A patch of β-strands bordered by loops poses an awkward problem for a helical binder. At this site on a TNase-like domain-containing protein from Hyphomicrobiales, greasy side chains lie among small polar groups, charges and exposed backbone, so a partner has to cover a surface whose chemistry changes from one residue to the next. The starting point was a 66-residue minibinder, and a script chose substitutions to try one at a time, each on the running best. All structures and binding outcomes here were predicted from modelled interfaces, and none was measured.

Target sequence: MLLCFAALVIGATANPAESASGGIHAGRVEIVDGDTLILAGTAARIRLYGIDAPEGRQRCRDAGGAPYLCGARSAEHLHRLVGRNGRLSCVEIDRDRYGRIVAECFRPDGVSVNAAMVADGWAVEYARYSDGRYGRAEREARRAGRGLWGGHFTPPAEWRRGTRLPAEANAGGLKGG

Starting binder: MMKKKEVKKLVKQLKEFIKEEGKEFGLKPEAIEKVISEIKKEVPGHSAPELLRMALKEIYKVAKEQ

In the starting model, the binder met the target with its first and third helices. The first lay along the target's Gly23, Ile24, Arg87, Ser89 and Pro108. The third covered the target's strand residues Ile24, Ser89, Cys90, Val91 and Phe106 and reached the loop at Gly110.

The first trial was Ala48→Leu, in the binder's third helix, and the predicted interaction with the target was roughly preserved. Alanine had only grazed the target's Val91, whereas leucine rested against both Val91 and Ile24. However, the binder shifted, separating its Leu14 from target Ile24 and its Leu52 from target Cys90. The gains and losses may have cancelled, and the starting design remained the running best.

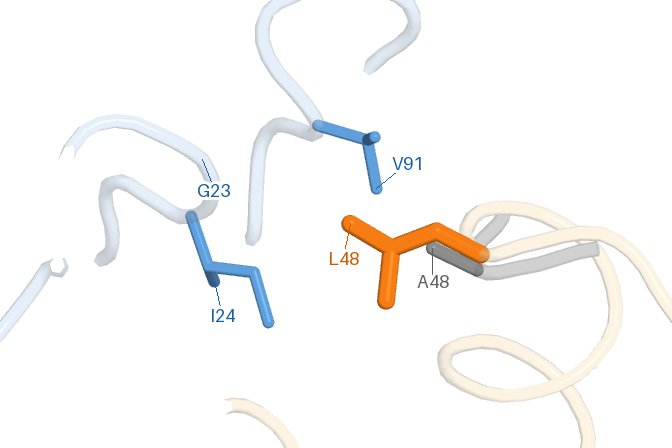
Ala48→Leu, with the old side chain in gray, the new one in orange, and target residues Gly23, Ile24 and Val91 in blue. Dashes in these pictures mark polar contacts in a single prediction; the discussion ignores those that don't recur across predictions.

Introducing Pro49→Lys at the next position greatly decreased the predicted affinity. Proline had sat against the target's Val91 and Phe106, and with lysine the binder could not be placed reliably. A long, charged side chain was probably a poor replacement for a compact ring on this nonpolar surface, and proline stayed.

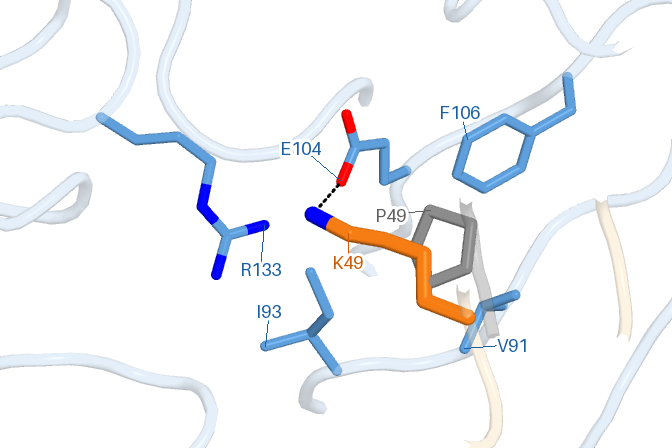
Pro49→Lys, shown with target residues Val91, Ile93, Glu104, Phe106 and Arg133.

The computed affinity of Gln13→Leu, in the first helix, came out ahead of the running best. Both side chains lay against the target's loop residue Gly23, but the binder settled into a different position. Glycine leaves its backbone accessible, and leucine may have covered it more favorably than a polar amide did, although the repositioning could also have mattered. Leu13 was carried forward.

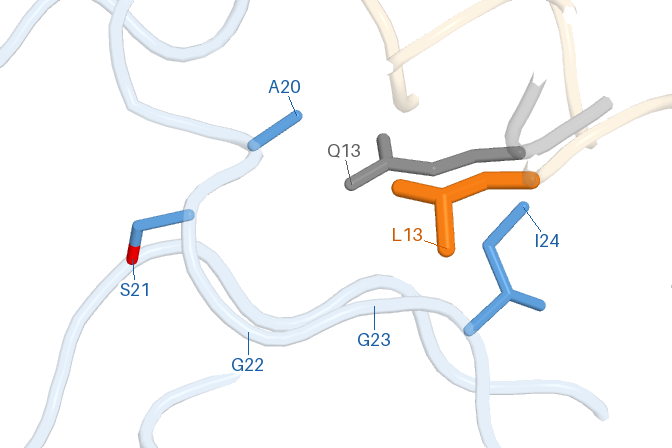
Gln13→Leu beside the target stretch from Ala20 to Ile24.

Tried on this new background, Ala48→Leu made the modelled binder much less sticky toward the target. Alanine had now been resting on target Ala20, and leucine exchanged that contact for Val91. As the binder moved, its Leu56 gained target Pro108, but its Lys9 lost a hydrogen bond to the backbone of target Ser21 and its Leu52 left target Cys90. The substitution was dropped. Extra bulk that one arrangement had tolerated apparently disrupted another.

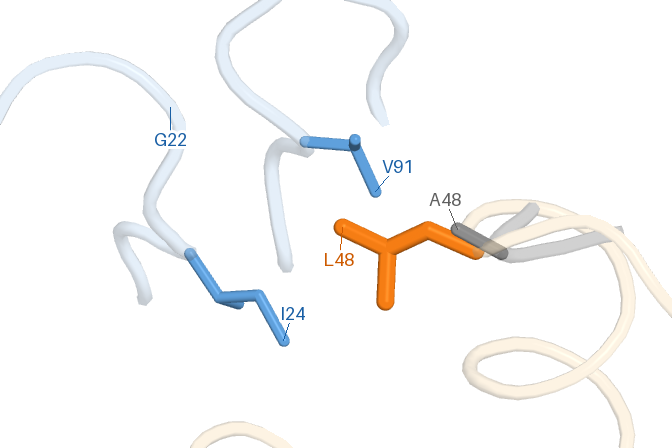
Ala48→Leu near target Gly22, Ile24 and Val91, with the old binder superimposed on the new pose.

Next came Arg53→Ile in the third helix, with a prediction far worse than that for the running best. Arginine had leaned on the target's Phe106 and Gly110 and formed a hydrogen bond to the Gly110 backbone. The variant had no dependable bound arrangement, perhaps because short, branched isoleucine offers neither arginine's reach nor its polar tip. Arginine was retained.

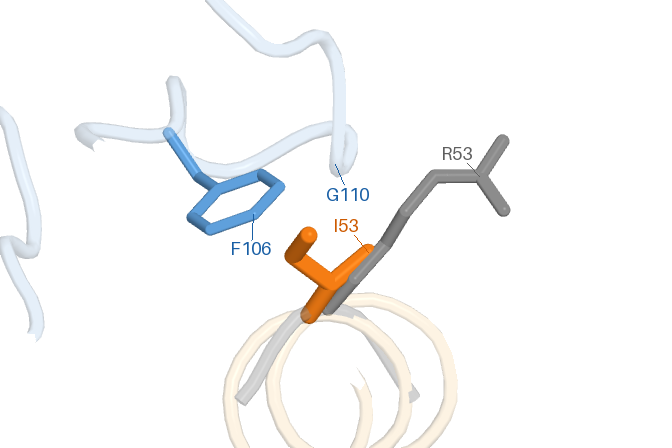
Arg53→Ile with target Phe106 and Gly110, the variant overlaid on the earlier design's pose.

Pro49→Ala was expected to lower affinity for the target. Where proline had touched both Val91 and Phe106 on the target, alanine reached only Phe106. The penalty was milder than with lysine, suggesting that a small nonpolar residue could do part of the job while the ring filled the space better. The running best kept its proline.

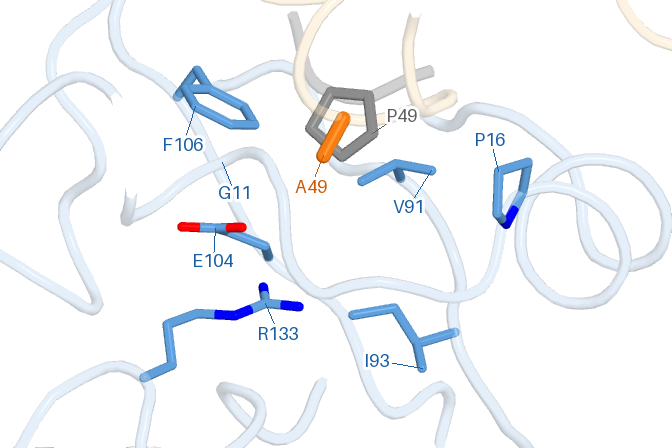
Pro49→Ala among target residues including Val91, Ile93, Glu104 and Phe106.

In the Phe17→Tyr variant, the modelled interaction was about as strong as before. This first-helix ring still lay on the target's Ile24 and Ser89, and tyrosine added a hydrogen bond to Ser89. The binder's Glu24 also gained a salt bridge with target Arg87. Polar groups give up contact with water in order to pair, which may explain why these additions brought no net benefit. The substitution was not kept.

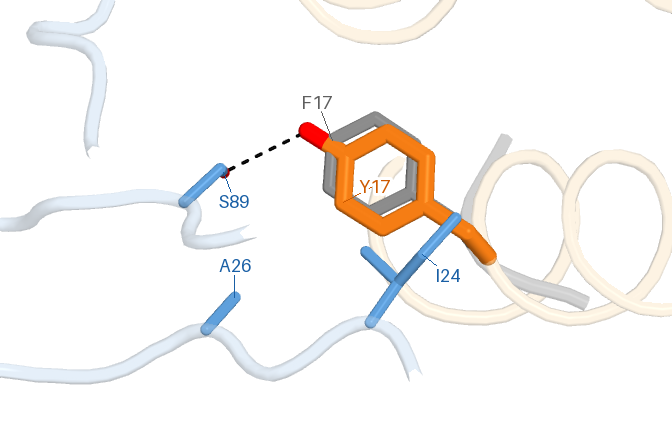
Phe17→Tyr alongside target Ile24, Ala26 and Ser89.

Putting Leu56→His into the third helix sharply decreased the computed affinity. Leucine had spanned the target's Ser89 and Phe106, while the histidine variant found no convincing way to sit on the target. A flat, polar imidazole presumably matched this spot less well than a pliable hydrocarbon. Leucine remained.

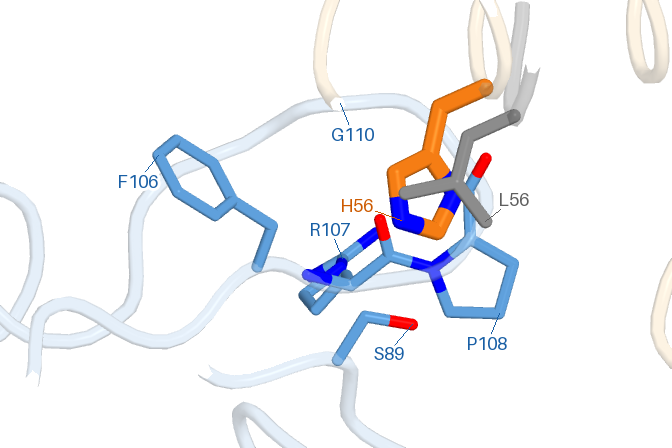
Leu56→His with target Ser89, Phe106, Arg107, Pro108 and Gly110.

Set against the running best, Phe25→Tyr came out about even in predicted affinity. Either ring, projecting from the first helix, rested on Pro108 in a target loop. The added hydroxyl found no new partner on the target, which fitted the neutral result, and the design was left as it was.

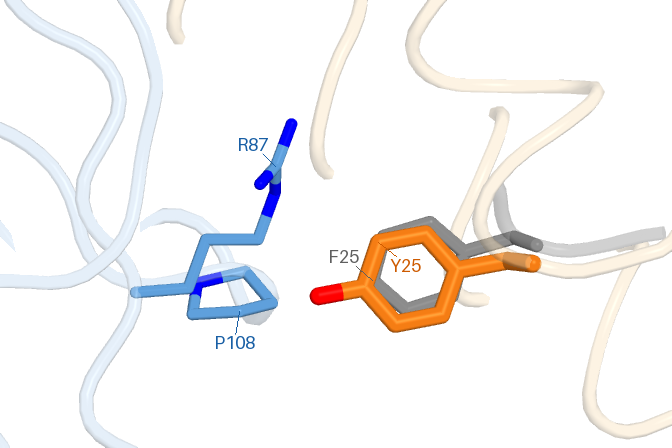
Phe25→Tyr near the target's Arg87 and Pro108.

Glu21→Leu, also in the first helix, rendered the binder far less sticky in the prediction. Glutamate had formed a salt bridge with the target's Arg87, and the leucine variant yielded no trustworthy complex. Leucine cannot pair with a charge, so the loss may have removed something that helped orient the helix. Glu21 stayed.

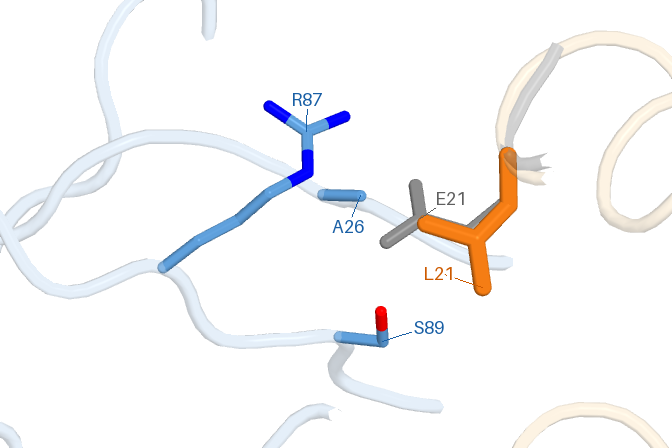
Glu21→Leu with target Ala26, Arg87 and Ser89, the variant placed on the earlier design's pose.

For Arg53→Tyr, the computed result was much worse than for the running best. Arginine's contacts with target Phe106 and Gly110, including the backbone hydrogen bond, gave way to a model in which the binder's placement was uncertain. Tyrosine can both stack and donate a hydrogen bond, so those abilities alone seemed insufficient without arginine's shape or charge. The substitution was discarded.

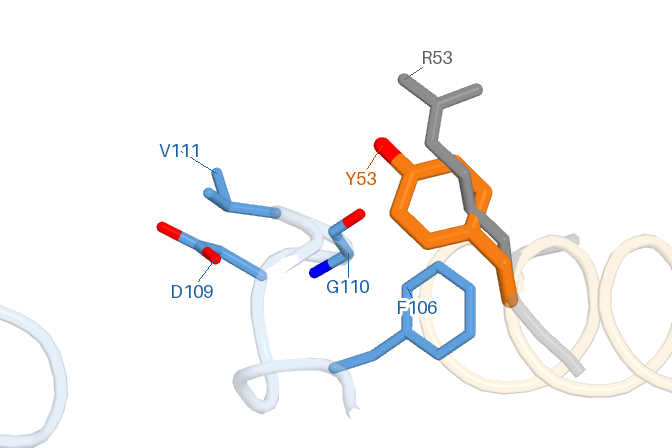
Arg53→Tyr superimposed on the earlier design's pose, with target Phe106, Asp109, Gly110 and Val111.

Glu24→Arg, a charge reversal in the first helix, was expected to raise affinity. Like the glutamate before it, the new arginine lay against the target's Arg87, now bringing two positive charges close together. The binder's Leu56 also lost contact with target Ser89. Arginines can stack despite their charge, but these contacts did not explain the gain. Arg24 joined Leu13 in the running best.

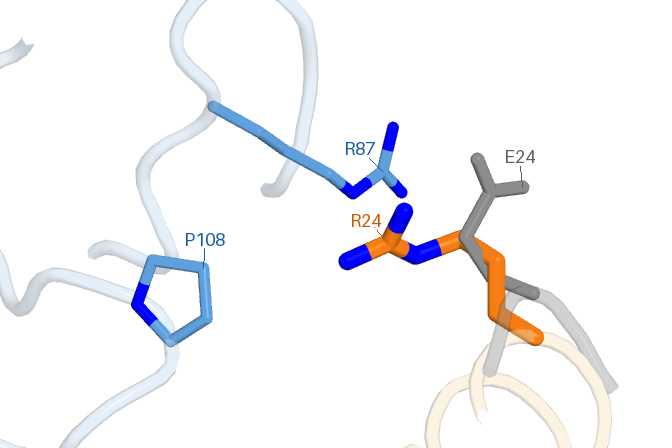
Glu24→Arg beside target Arg87 and Pro108.

In the Arg53→Phe variant, the predicted interaction was severely weakened. In the running best, Arg53 had still touched the target's Phe106 and Gly110, though it no longer showed the backbone hydrogen bond. Phenylalanine nevertheless left the binder without a well-defined position, which suggested that arginine's value went beyond that bond, perhaps to its flexible length or its charge. Arginine was kept again.

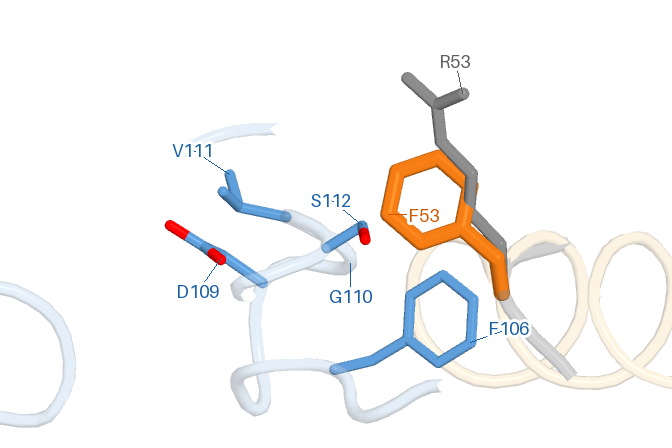
Arg53→Phe overlaid on the earlier design's pose, with target Phe106 and the stretch from Asp109 to Ser112.

Introducing Leu52→Phe cut the predicted affinity by a wide margin. From the third helix, leucine had nestled among the target's Ile24, Ser89, Cys90, Val91 and Phe106, at the heart of the site. No reliable complex emerged with phenylalanine. Since both residues are hydrophobic, the likely trouble was fitting a larger, rigid ring into a snug space. Leu52 stayed.

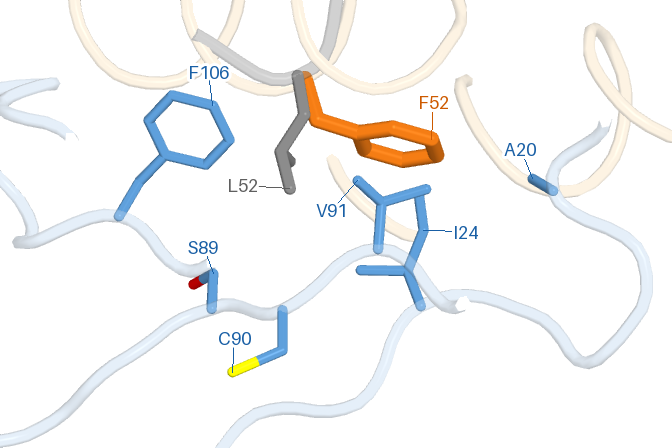
Leu52→Phe on the earlier design's pose, amid target Ala20, Ile24, Ser89, Cys90, Val91 and Phe106.

The modelled affinity of Phe25→Thr came out ahead of the running best. Phenylalanine had rested on target Pro108, whereas threonine made no consistent contact with the target, so the contacts alone did not account for the improvement. Given that tyrosine had been neutral here, one possibility is that either bulky ring cost more to accommodate than it returned. Thr25 was carried forward.

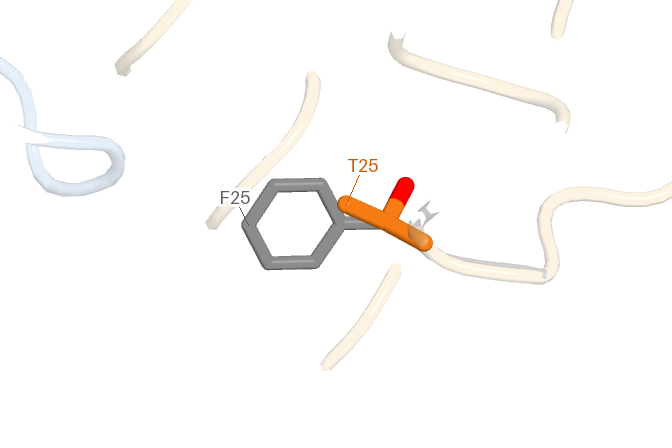
Phe25→Thr with the old binder superimposed on the new pose and no target residue near enough to be drawn.

Ala48→Leu, now alongside Leu13, Arg24 and Thr25, made the binder much less sticky in the model. Alanine had lightly brushed the target's Pro16, Ser19 and Val91. Leucine pressed more fully on Val91, but the binder shifted and its Leu52 again parted from target Cys90. That loss accompanied every trial of this substitution, including the neutral one, so it could not be the whole explanation. Only in the neutral case had leucine also reached target Ile24, which may have compensated. Alanine was retained.

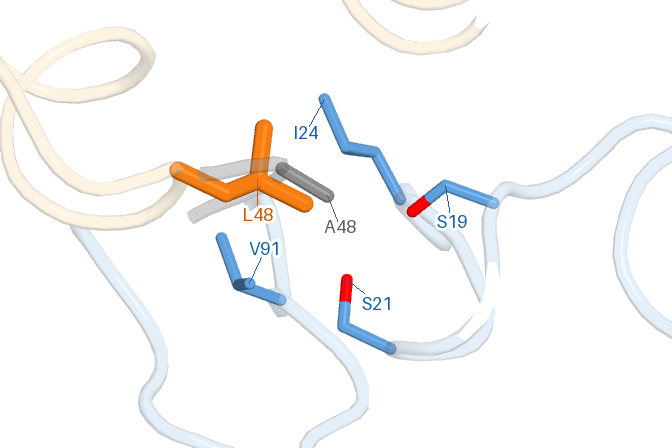
Ala48→Leu with target Ser19, Ser21, Ile24 and Val91.

Leu10→Trp in the first helix was expected to leave affinity essentially intact. Leucine had only skimmed target Ala20, while the much larger indole reached Ile24 and Val91. The binder moved, however, and its Leu13 came away from target Gly23. New hydrophobic contact seemed to have been bought at the price of an existing one, and the substitution was not adopted.

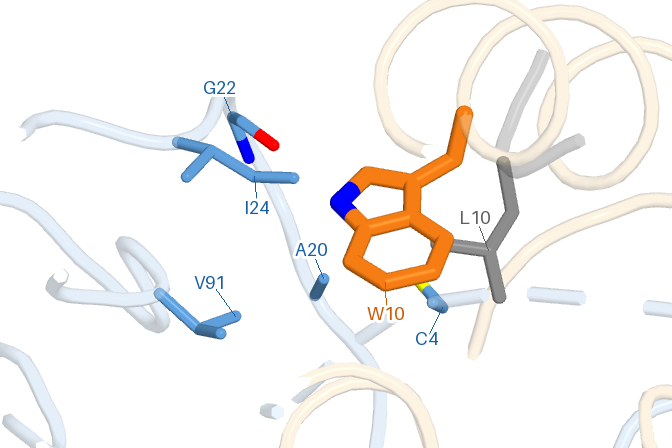
Leu10→Trp near target Cys4, Ala20, Gly22, Ile24 and Val91, with the old binder overlaid on the new pose.

The best design overall combined Gln13→Leu, Glu24→Arg and Phe25→Thr. It was predicted to bind far better than the starting design, and its interface was modelled with confidence.

Final binder: MMKKKEVKKLVKLLKEFIKEEGKRTGLKPEAIEKVISEIKKEVPGHSAPELLRMALKEIYKVAKEQ

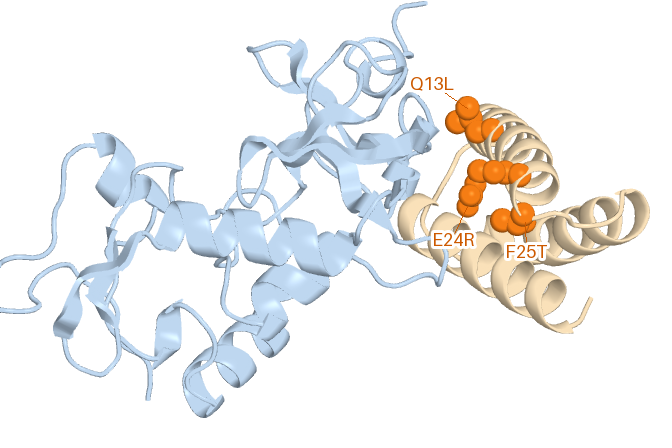
The whole final complex, with the target in pale blue, the binder in pale orange, and side chains that differ from the start as orange spheres.

For this target, the predictions favored a closely fitted third helix on the binder. Leu52 belonged at its center, over the target's Ile24, Ser89, Cys90, Val91 and Phe106. On either side, the compact ring of Pro49 met target Val91, Glu104 and Phe106, and the aliphatic Leu56 met target Phe106 and Pro108. Binder position 53 called for arginine's long, charged side chain along target Phe106 and Gly110, with neither isoleucine nor the aromatics tried able to stand in. The binder's Tyr60 also touched target Asp109, although that position was never varied.

On the binder's first helix, the predictions favored leucine at 13 against target Gly23, either phenylalanine or tyrosine at 17 over target Ile24 and Ser89, and, for less clear reasons, arginine at 24 and the small, polar threonine at 25. Glutamate was strongly preferred to leucine at 21 when tested, although its salt bridge was not among the final contacts. The changes to avoid were charge or a smaller side chain at 49, a polar ring at 56, and extra bulk at 52 or, once Leu13 was present, at 48. Throughout, the models rewarded preserving the fit around the target's Val91 and Phe106 more reliably than adding contacts around it.